# Designing an antibody Fv against a cupin domain-containing protein from Pseudomonadota

Target sequence: MNHVFQLGIQDALAKLPGPDPDNRHYEILFQRGTAELLVYAPKGTDEQEIHDRDEFYFITQGSGKFFDGEKVTEVGAGCALFVAAGVEHRFLDFSDDLSMWVVFYGPVGGERGTTSP

Starting Fv, with VH and VL each numbered sequentially: VH: DVQLQESGPSLVKPSQTLSLTCSVTGDPSPSDRWSWIRKFPGNRLEYMGYVNYGGSTSYNPSLKSRISITRDTSKNQYYLDLNSVTTEDTATYYCANMPGGYWGQGTLVTVSA VL: DIVLTQSPATLSVTPGNSVSLSCRASQSVYPILHWYQQKSHESPRLLIKYASTRVSGIPSRFSGSGSGTDFTLSINSVETEDFGMYFCQQRVSKGSTFGGGTKLEIK

Predicted starting complex, target first:
């Protein structure tokens, strides 16, 4: 049981495109309880489906645009994004070197605690 | 598998409030957006707005002064209120989760004196 | 508002032939454009999402293409069950809009 985990972004990227036959260029790096840490580096088109758990993206390199289900915004290295379970989203018009950490966590369907307008 | 069904009156008088209910069954996501869309005579579709589980709303600006979309999460029901209707509001009204491709069967509402 | 202009308004075709339906946006919608089929007395049915991704269960004769402002829905070898209305939809902004539709009818 690992209590400490460390991996640099370049070493994580070296594991891509990963074993996914869809060639989506992601890899699961660490799991503990409900938490999953991934590296993600989409190529061409981001054809991801709607996810059933809450997630964070932490962009490490590159730039692009992000559709959050309502609007398109600019994103780049150093940007943190949160997407709740069930929210449609995808990266658009992104540079070839776009890469990020991804964290999924929590229950299927997402957290159902206190709501905020 | 998610299913939606609209219910409410088929006839409303001008100046009254049109009130419809969308009943949802299955296993929806808490972040799902439950939208209302209407189809006018002549096949024009108009997006009206949505509400999600948490109560956040978004409305078509052309309707913003007259529309209210609310929900009752204990009943998994979503409500459309359209105030001060005129004959121009005669349409078939749908509720939908558009990203998931789930639509109700639609309900025709006629606004007539 | 983003205006979606569909053409032609009506398209008459003999079954077995192929057709293309056009949707033009007044400003870029990226590939965030979706195609629906609606037959008489039915609800809209999602066919293509994000310009080119066919929804599960939709026949392979349906395909979509385009990005930005110009989009096409293609139906190869039209079957009798394909006749009806076709709508495009954008969801880039809170004021999501639909095109005016194309009626596909038997020639």
């Amino acid at each position: 049981m690992n209590h400490v985990f460390q991996l640099g972004i370049q070493d994580a990227l070296a594991k891509l495109p990963g074993p996914d036959p869809d060639n989506r260029h992601y890899e699961i790096l660490f799991q503990r309880g409900t938490a999953e840490l991934l590296v993600y580096a989409p190529k061409g088109t981001d054809e991801q489906e709607i996810h059933d758990r809450d997630e964070f993206y932490f962009i490490t390199q590159g730039s692009g645009k992000f559709f959050d289900g309502e609007k398109v915004t600019e994103v780049g290295a150093g940007c943190a994004l949160f997407v709740a379970a069930g929210v449609e989203h995808r990266f658009l018009d992104f540079s070839d070197d776009l890469s990020m950490w991804v964290v999924f966590y929590g229950p299927v369907g997402g957290e159902r605690g206190t709501t905020s307008p | 598998d998610v299913q939606l069904q609209e219910s409410g009156p088929s006839l409303v008088k001008p100046s009254q409030t049109l009130s419809l209910t969308c009943s949802v069954t299955g296993d929806p996501s808490p972040s799902d957006r439950w939208s209302w869309i209407r189809k006018f005579p002549g096949n024009r579709l108009e997006y009206m707005g949505y509400v999600n589980y948490g109560g956040s709303t978004s409305y078509n600006p052309s309707l913003k002064s007259r529309i209210s979309i609310t929900r009752d999460t204990s009943k998994n029901q979503y409500y459309l209120d359209l105030n001060s209707v005129t004959t121009e509001d005669t349409a078939t009204y749908y509720c939908a989760n558009m990203p998931g491709g789930y639509w109700g069967q639609g309900t025709l509402v006629t606004v007539s004196a | 508002d983003i205006v979606l202009t569909q053409s032609p308004a009506t398209l008459s075709v003999t079954p077995g032939n192929s057709v293309s339906l056009s949707c033009r946006a007044s400003q870029s919608v990226y590939p965030i454009l979706h195609w629906y089929q609606q037959k008489s007395h039915e609800s809209p049915r999602l066919l293509i999402k994000y310009a080119s991704t066919r929804v599960s269960g939709i026949p392979s004769r349906f395909s979509g293409s385009g990005s930005g402002t110009d989009f096409t829905l293609s139906i190869n070898s039209v079957e009798t069950e394909d006749f009806g209305m076709y709508f495009c939809q954008q969801r880039v902004s809170k004021g999501s809009t639909f095109g005016g539709g194309t009626k596909l009818e038997i020639k």

All structures and binding changes here come from computer prediction rather than measurement.

## Round 1: VH Y53W + VL Y30V + VL V92K

Problem: VL Tyr30 rests against target Lys65, Val72 and Leu92. VH Tyr53 grazes target Arg112, and VL Val92 skims target Phe67 and Glu70 to Val72. What follows from replacing all three?

Solution: The variant is a far poorer predicted binder, and the starting design remains the incumbent. No reliable placement emerges, so new contacts cannot be read. Valine may be too short to cover the tyrosine's patch, but any of the substitutions could be responsible.

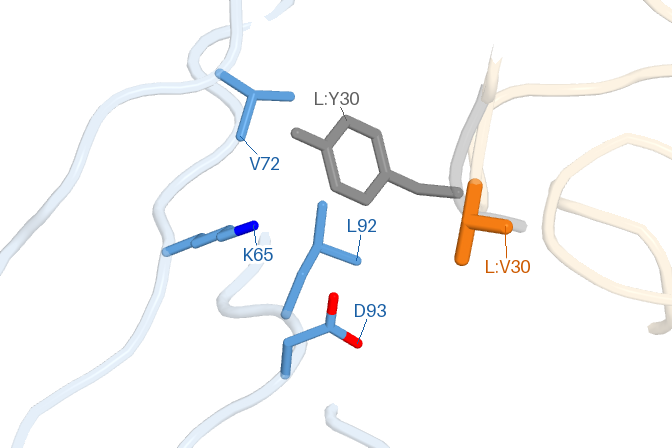
VL Y30V, laid onto the starting pose near target Lys65, Val72 and Leu92, with the old side chain gray, the new one orange and target residues blue. In every panel, a dashed line is a polar contact in that particular model; only those that persist from model to model count as bonds in the text.

## Round 2: VH S31I + VH Y53R

Problem: VH Ser31 hydrogen-bonds to the backbone of target Ala85, while VH Tyr53 brushes target Arg112. How do isoleucine and arginine compare?

Solution: Predicted binding is about the same, and the incumbent stays. Ile31 only grazes target Gly86, while Arg53 hydrogen-bonds to the backbone of target Ala85 and Gly109. Arginine may make up for the lost serine hydroxyl.

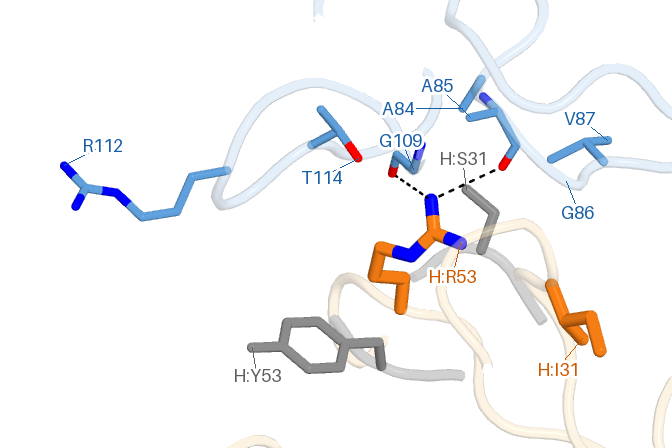
VH S31I and Y53R near target Ala85, Gly86, Gly109 and Arg112.

## Round 3: VH P30N + VL P31I + VL T53E

Problem: VH Pro30 lies against target Gly109 and Arg112, VL Pro31 meets target Leu92, and VL Thr53 has no lasting contact. What does exchanging both prolines and adding an acid do?

Solution: This is a better predicted binder and becomes the incumbent. VH Asn30 meets target Ile50, and VL Ile31 keeps the Leu92 contact. VL Glu53 forms a salt bridge with target Arg90, although it also touches the like-charged target Glu47, and VL Lys49 now sits near Arg90. The bridge plausibly outweighs these repulsions, though its contribution is not isolated.

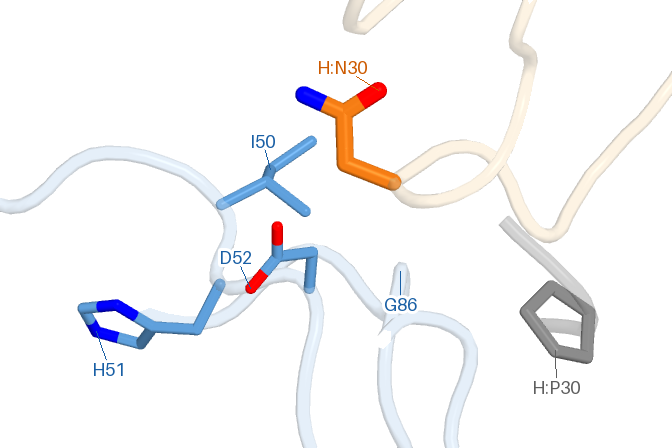
VH P30N near target Ile50 and Asp52, with the old binder laid onto the new pose.

## Round 4: VH S31N + VH Y53D + VL Y30D

Problem: VH Ser31 now skims target Arg112, VH Tyr53 leans on it, and VL Tyr30 covers target Lys65, Val72 and Leu92. How does a more polar set fare?

Solution: The incumbent stays, as the variant is a poorer predicted binder. VH Asp53 pairs with target Arg112, and VH Asn31 brushes target Gly86. VL Asp30 pairs with target Lys65 and still meets Leu92, but loses Val72 and approaches the acidic Asp93. Repulsion and reduced nonpolar coverage may cost more than the salt bridges return.

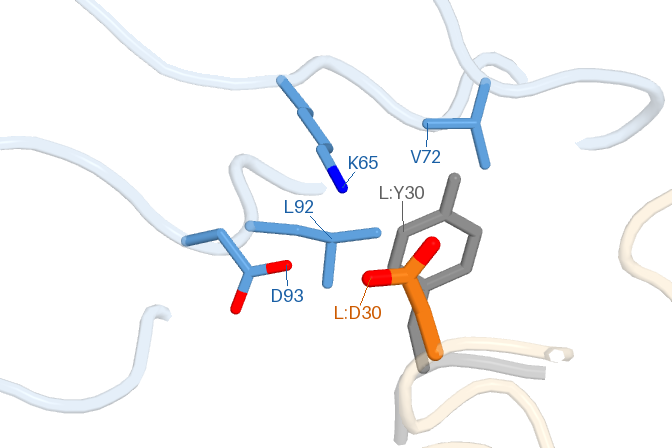
VL Y30D beside target Lys65, Val72, Leu92 and Asp93.

## Round 5: VH D32L + VH Y50S + VL Y30P

Problem: VH Asp32 touches target Gly86 and Val87, VH Tyr50 hydrogen-bonds to target Glu70, and VL Tyr30 occupies the patch around target Leu92. What happens with leucine, serine and proline?

Solution: The result is a much poorer predicted binder and is dropped. The Fv docks differently: VH Leu32 lies among target Glu47, Glu49, Glu88 and Arg90, VL Pro30 moves to target Val108, and VH Ser50 makes no stable contact. Removing both tyrosines probably weakens the original arrangement's anchors.

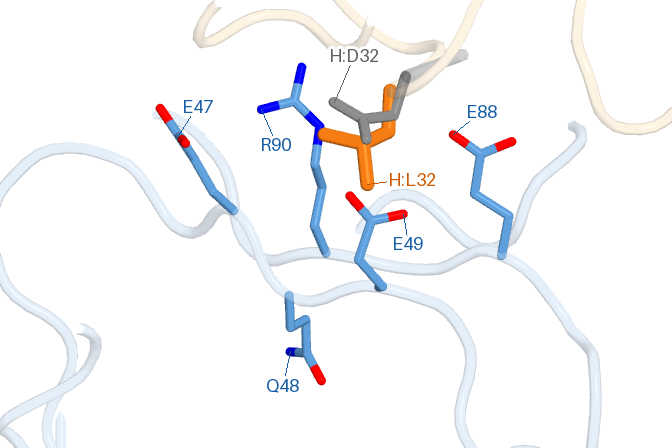
VH D32L near target Glu47, Glu49, Glu88 and Arg90, with the old binder laid onto the new pose.

## Round 6: VH N30T + VH D32N + VH Y53R

Problem: VH Asn30 contacts target Ile50, VH Asp32 target Gly86 and Val87, and VH Tyr53 target Arg112. What comes of changing these together?

Solution: The variant is a comparable predicted binder, so nothing carries forward. Thr30 meets target Asp52, Asn32 keeps only Gly86, and Arg53 hydrogen-bonds to the target Ala85 backbone. Small gains and losses may cancel.

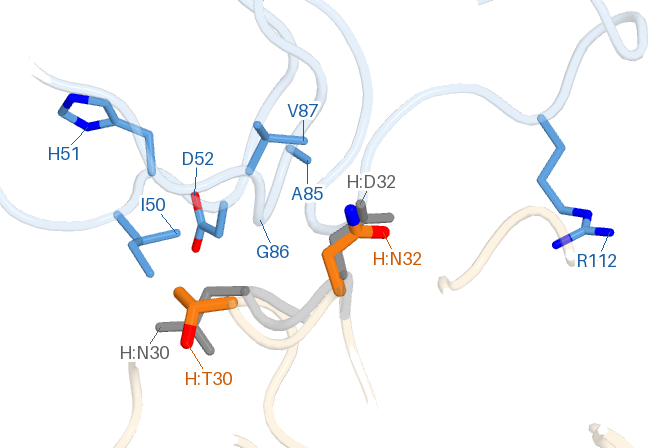
VH N30T and D32N near target Ile50, Asp52, Gly86 and Val87.

## Round 7: VH D32H + VH Y53L + VL K94Y

Problem: VH Asp32 sits against target Gly86 and Val87, VH Tyr53 against target Arg112, and VL Lys94 just reaches target Glu70. How do histidine, leucine and tyrosine perform?

Solution: Predicted binding hardly changes, and the incumbent holds. VH His32 retains Val87, VH Leu53 has no persistent partner, and VL Tyr94 still only skims Glu70. The tyrosine contact with Arg112 appears dispensable.

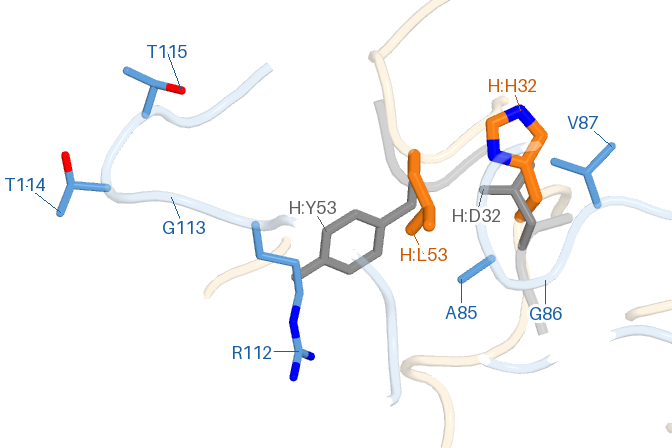
VH D32H and Y53L near target Gly86, Val87 and Arg112.

## Round 8: VH S29L + VL E53Y

Problem: VH Ser29 grazes target Asp52. VL Glu53 pairs with target Arg90 while lying against target Glu47. What is the effect of larger, uncharged residues?

Solution: They give a poorer predicted binder, which is set aside. VH Leu29 finds no regular contact. VL Tyr53 touches and hydrogen-bonds to target Thr45 and Glu47, but the Arg90 bridge is gone. That charge pair may be worth more than the new bonds, although Leu29 could share the blame.

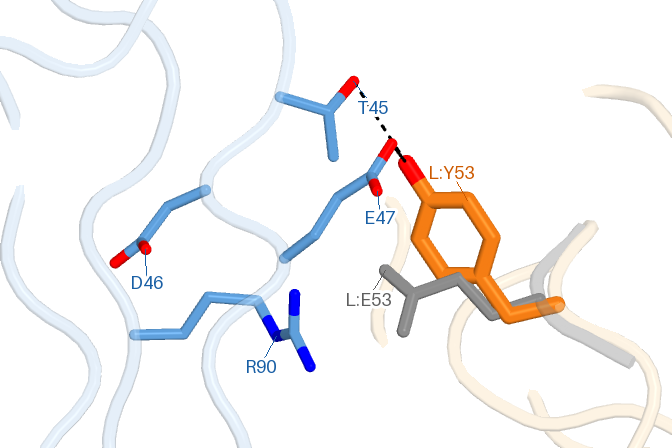
VL E53Y among target Thr45, Glu47 and Arg90.

## Round 9: VH Y53R + VL S93N

Problem: VH Tyr53 rests on target Arg112, and VL Ser93 lightly touches target Glu70. What does arginine do when paired with asparagine?

Solution: The pair yields a better predicted binder, the new incumbent. VH Arg53 hydrogen-bonds to the target Ala85 backbone despite the like charge of Arg112 nearby, while VL Asn93 still only brushes Glu70. Arginine suits backbone carbonyls, but it accompanied no gain in rounds 2 and 6, so the contacts do not fully explain this result.

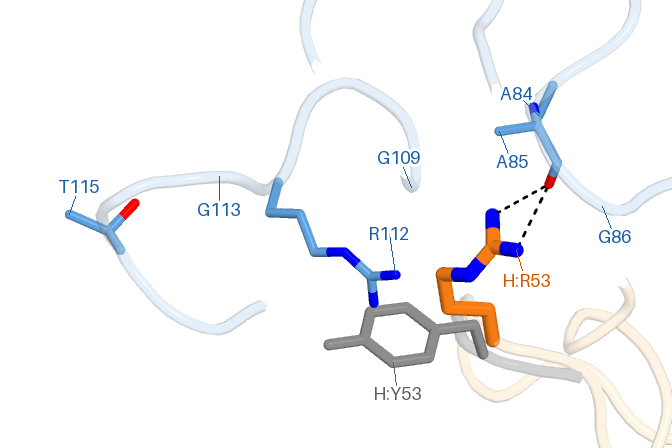
VH Y53R near target Ala85, Gly109 and Arg112.

## Round 10: VH P99R + VL R91W

Problem: VH Pro99 lies against target Glu88, which forms a salt bridge with VL Arg91. What if the positive charge moves from VL to VH?

Solution: A far poorer predicted binder results, and the incumbent stays. VH Arg99 does pair with Glu88, while VL Trp91 skims target Phe67, Gly69 and Glu70. Despite some gains elsewhere, VL Lys49 loses its bridge to target Glu49, and VH Arg53 its bond to target Ala85. The bulkier residues probably disturb the surrounding fit.

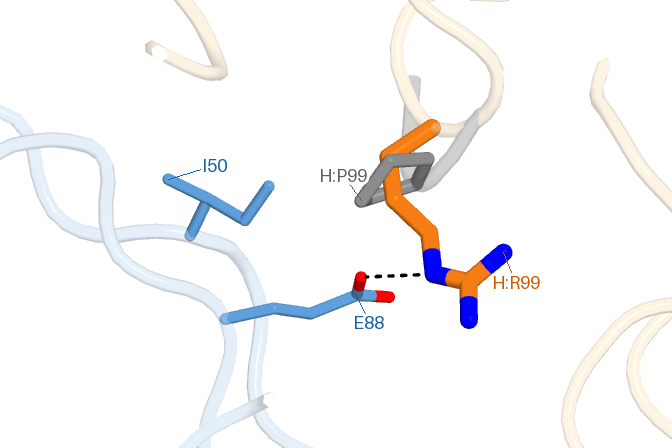
VH P99R beside target Ile50 and Glu88.

## Round 11: VH D32Y + VL N93T

Problem: VH Asp32 contacts target Val87, and VL Asn93 grazes target Glu70. How do tyrosine and threonine compare?

Solution: This variant is a poorer predicted binder and is not kept. VH Tyr32 covers target Gly86 and Val87, VL Thr93 still skims Glu70, and VH Arg53 gains a hydrogen bond to the target Gly109 backbone. These contacts do not account for the decline.

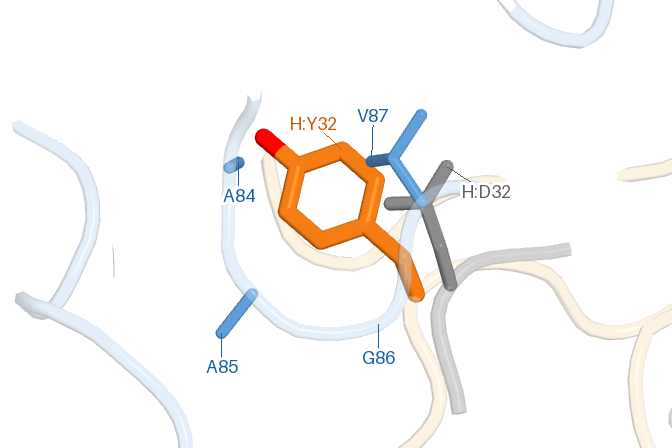
VH D32Y beside target Gly86 and Val87.

## Round 12: VH D32Y + VH G54D + VL L33F

Problem: VH Asp32 meets target Val87, whereas VH Gly54 and VL Leu33 make no sustained target contact. How does tyrosine fare with these partners?

Solution: The combination is a better predicted binder and takes over as incumbent. VH Tyr32 again covers Gly86 and Val87, and VH Asp54 and VL Phe33 remain out of steady contact. They might shape the loops indirectly. Given round 11, tyrosine alone cannot be credited.

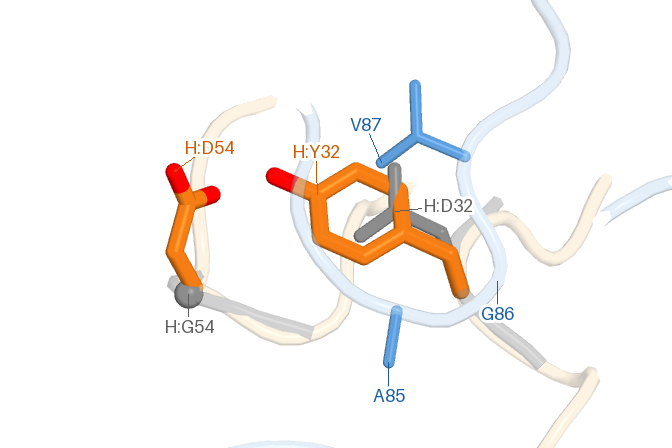
VH D32Y and G54D, shown with target Ala85, Gly86 and Val87.

## Round 13: VH R53P + VL I31L + VL N93I

Problem: VH Arg53 bonds to the target Ala85 backbone, VL Ile31 touches target Leu92, and VL Asn93 now shares a backbone hydrogen bond with target Glu70. What do these nonpolar substitutions bring?

Solution: They make a much poorer predicted binder, leaving the incumbent in place. In a different docking arrangement, VH Pro53 meets target Phe67 and Val72, VL Leu31 grazes target Glu111 to Gly113, and VL Ile93 loses steady contact. Proline cannot donate hydrogen bonds and may distort its loop, though the cause is not isolated.

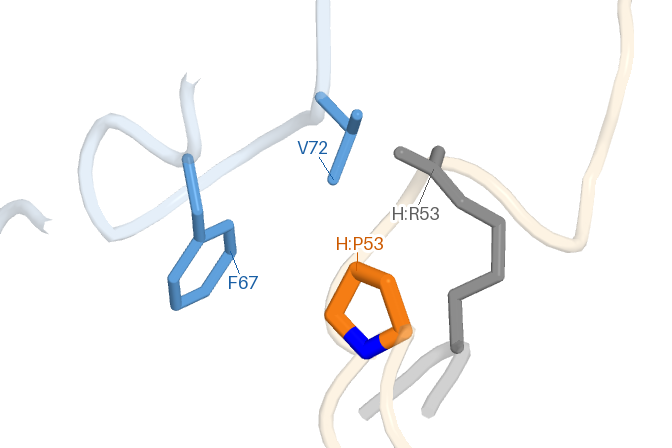
VH R53P near target Phe67 and Val72, with the old binder laid onto the new pose.

## Round 14: VH R33H + VH P99K

Problem: VH Arg33 pairs with target Glu70 and hydrogen-bonds to the target Gly69 backbone. VH Pro99 rests against target Glu88. What happens with histidine and lysine?

Solution: The variant is rejected as a far poorer predicted binder. His33 holds no stable contact, and Lys99 lies against target Ile50 instead of pairing with Glu88. Histidine, shorter and mostly neutral, probably cannot replace arginine, and losing proline may also loosen CDR-H3.

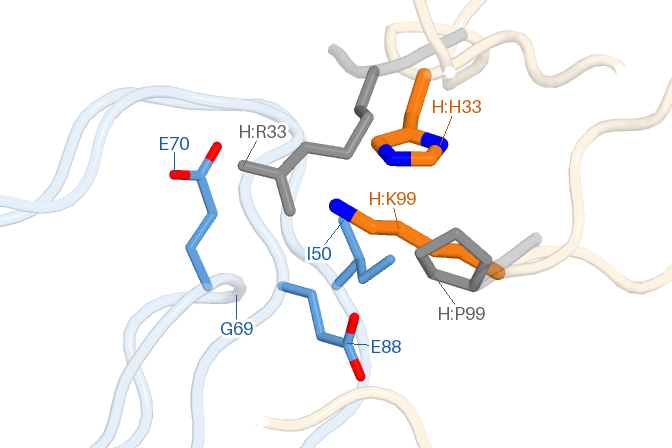
VH R33H and P99K with target Ile50, Gly69, Glu70 and Glu88.

## Round 15: VH S31I + VH S58A + VL N93T

Problem: VH Ser31 and Ser58 have no lasting target contact, while VL Asn93 bonds backbone to backbone with target Glu70. How much do these positions matter?

Solution: This is an equivalent predicted binder, and the incumbent remains. VH Ile31 brushes target Gly86, VH Ala58 stays clear, and VL Thr93 only skims Glu70. VH Arg53 gains a bond to the target Gly109 backbone, perhaps offsetting the lost one.

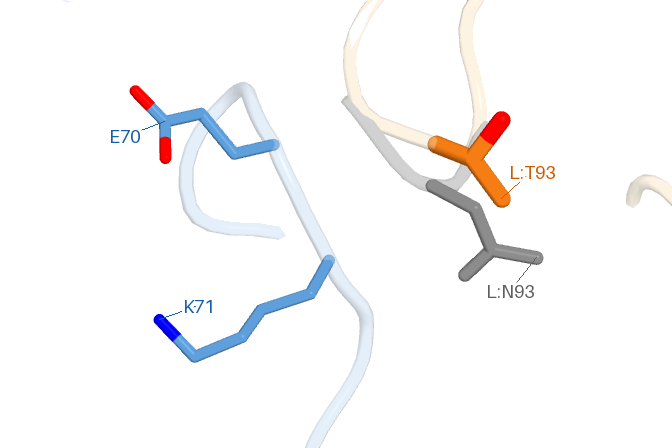
VL N93T beside target Glu70 and Lys71.

## Round 16: VH P99L + VL Y30F

Problem: VH Pro99 touches target Glu88, and VL Tyr30 covers target Lys65, Val72 and Leu92. What is the effect of leucine and phenylalanine?

Solution: The outcome is a far poorer predicted binder, so the incumbent stands. The pose shifts, with VL Phe30 keeping the same partners and VH Leu99 meeting target Ile50 as well as Glu88. Losing proline's rigidity fits rounds 10 and 14 too, but the missing tyrosine hydroxyl could also matter.

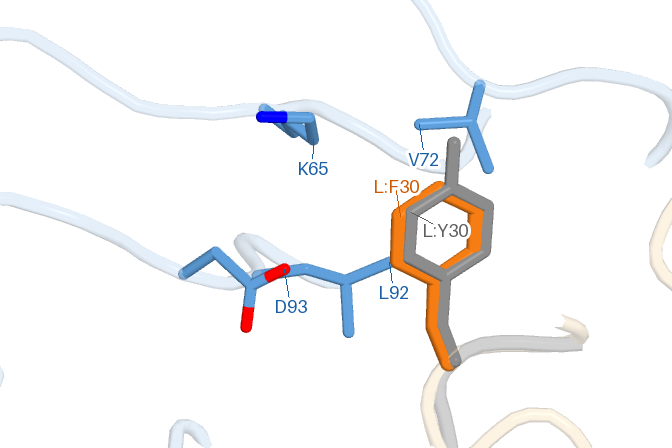
VL Y30F beside target Lys65, Val72, Leu92 and Asp93.

## What the predictions favor

The best design comes from round 12 and carries VH P30N + D32Y + Y53R + G54D and VL P31I + L33F + T53E + S93N. It is a far better predicted binder than the start, with a confidently modelled interface.

Final sequence: VH: DVQLQESGPSLVKPSQTLSLTCSVTGDPSNSYRWSWIRKFPGNRLEYMGYVNRDGSTSYNPSLKSRISITRDTSKNQYYLDLNSVTTEDTATYYCANMPGGYWGQGTLVTVSA VL: DIVLTQSPATLSVTPGNSVSLSCRASQSVYIIFHWYQQKSHESPRLLIKYASERVSGIPSRFSGSGSGTDFTLSINSVETEDFGMYFCQQRVNKGSTFGGGTKLEIK

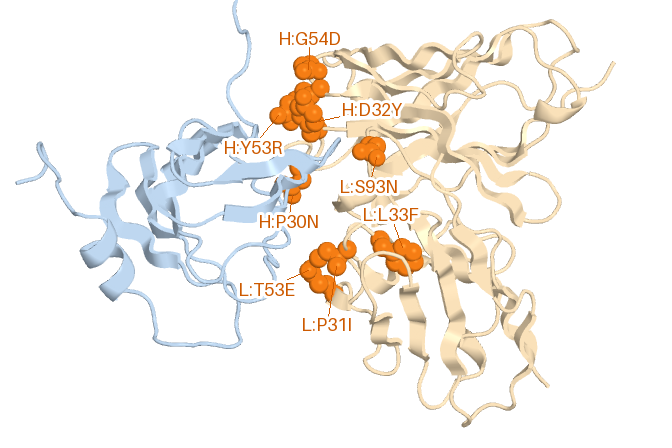
The final complex, with the target pale blue, the binder pale orange and side chains that differ from the start as orange spheres.

The predictions favor nonpolar coverage of target Phe67, Val72 and Leu92 by VL Tyr30, Ile31 and Ile32. Around it, they favor complementary charges: VH Arg33 with target Glu70, VL Arg91 with target Glu88, VL Lys49 with target Glu49, and VL Glu53 with target Arg90. Tyrosine at position 50 of each chain adds hydrogen bonding, from VH to Glu70 and from VL to Glu88. Compact, rigid VH Pro99 also sits against Glu88.

VH positions 31, 32 and 53 are more tolerant. Tyr32 and Arg53 suit the target loop from Ala85 to Val87, though neither guarantees a gain.

The predictions discourage replacing VL Tyr30 or VH Pro99, since every such variant fares worse, albeit always alongside other substitutions. They also argue against giving up established salt bridges or putting proline at VH 53. A new contact is a poor trade when it disturbs the existing fit.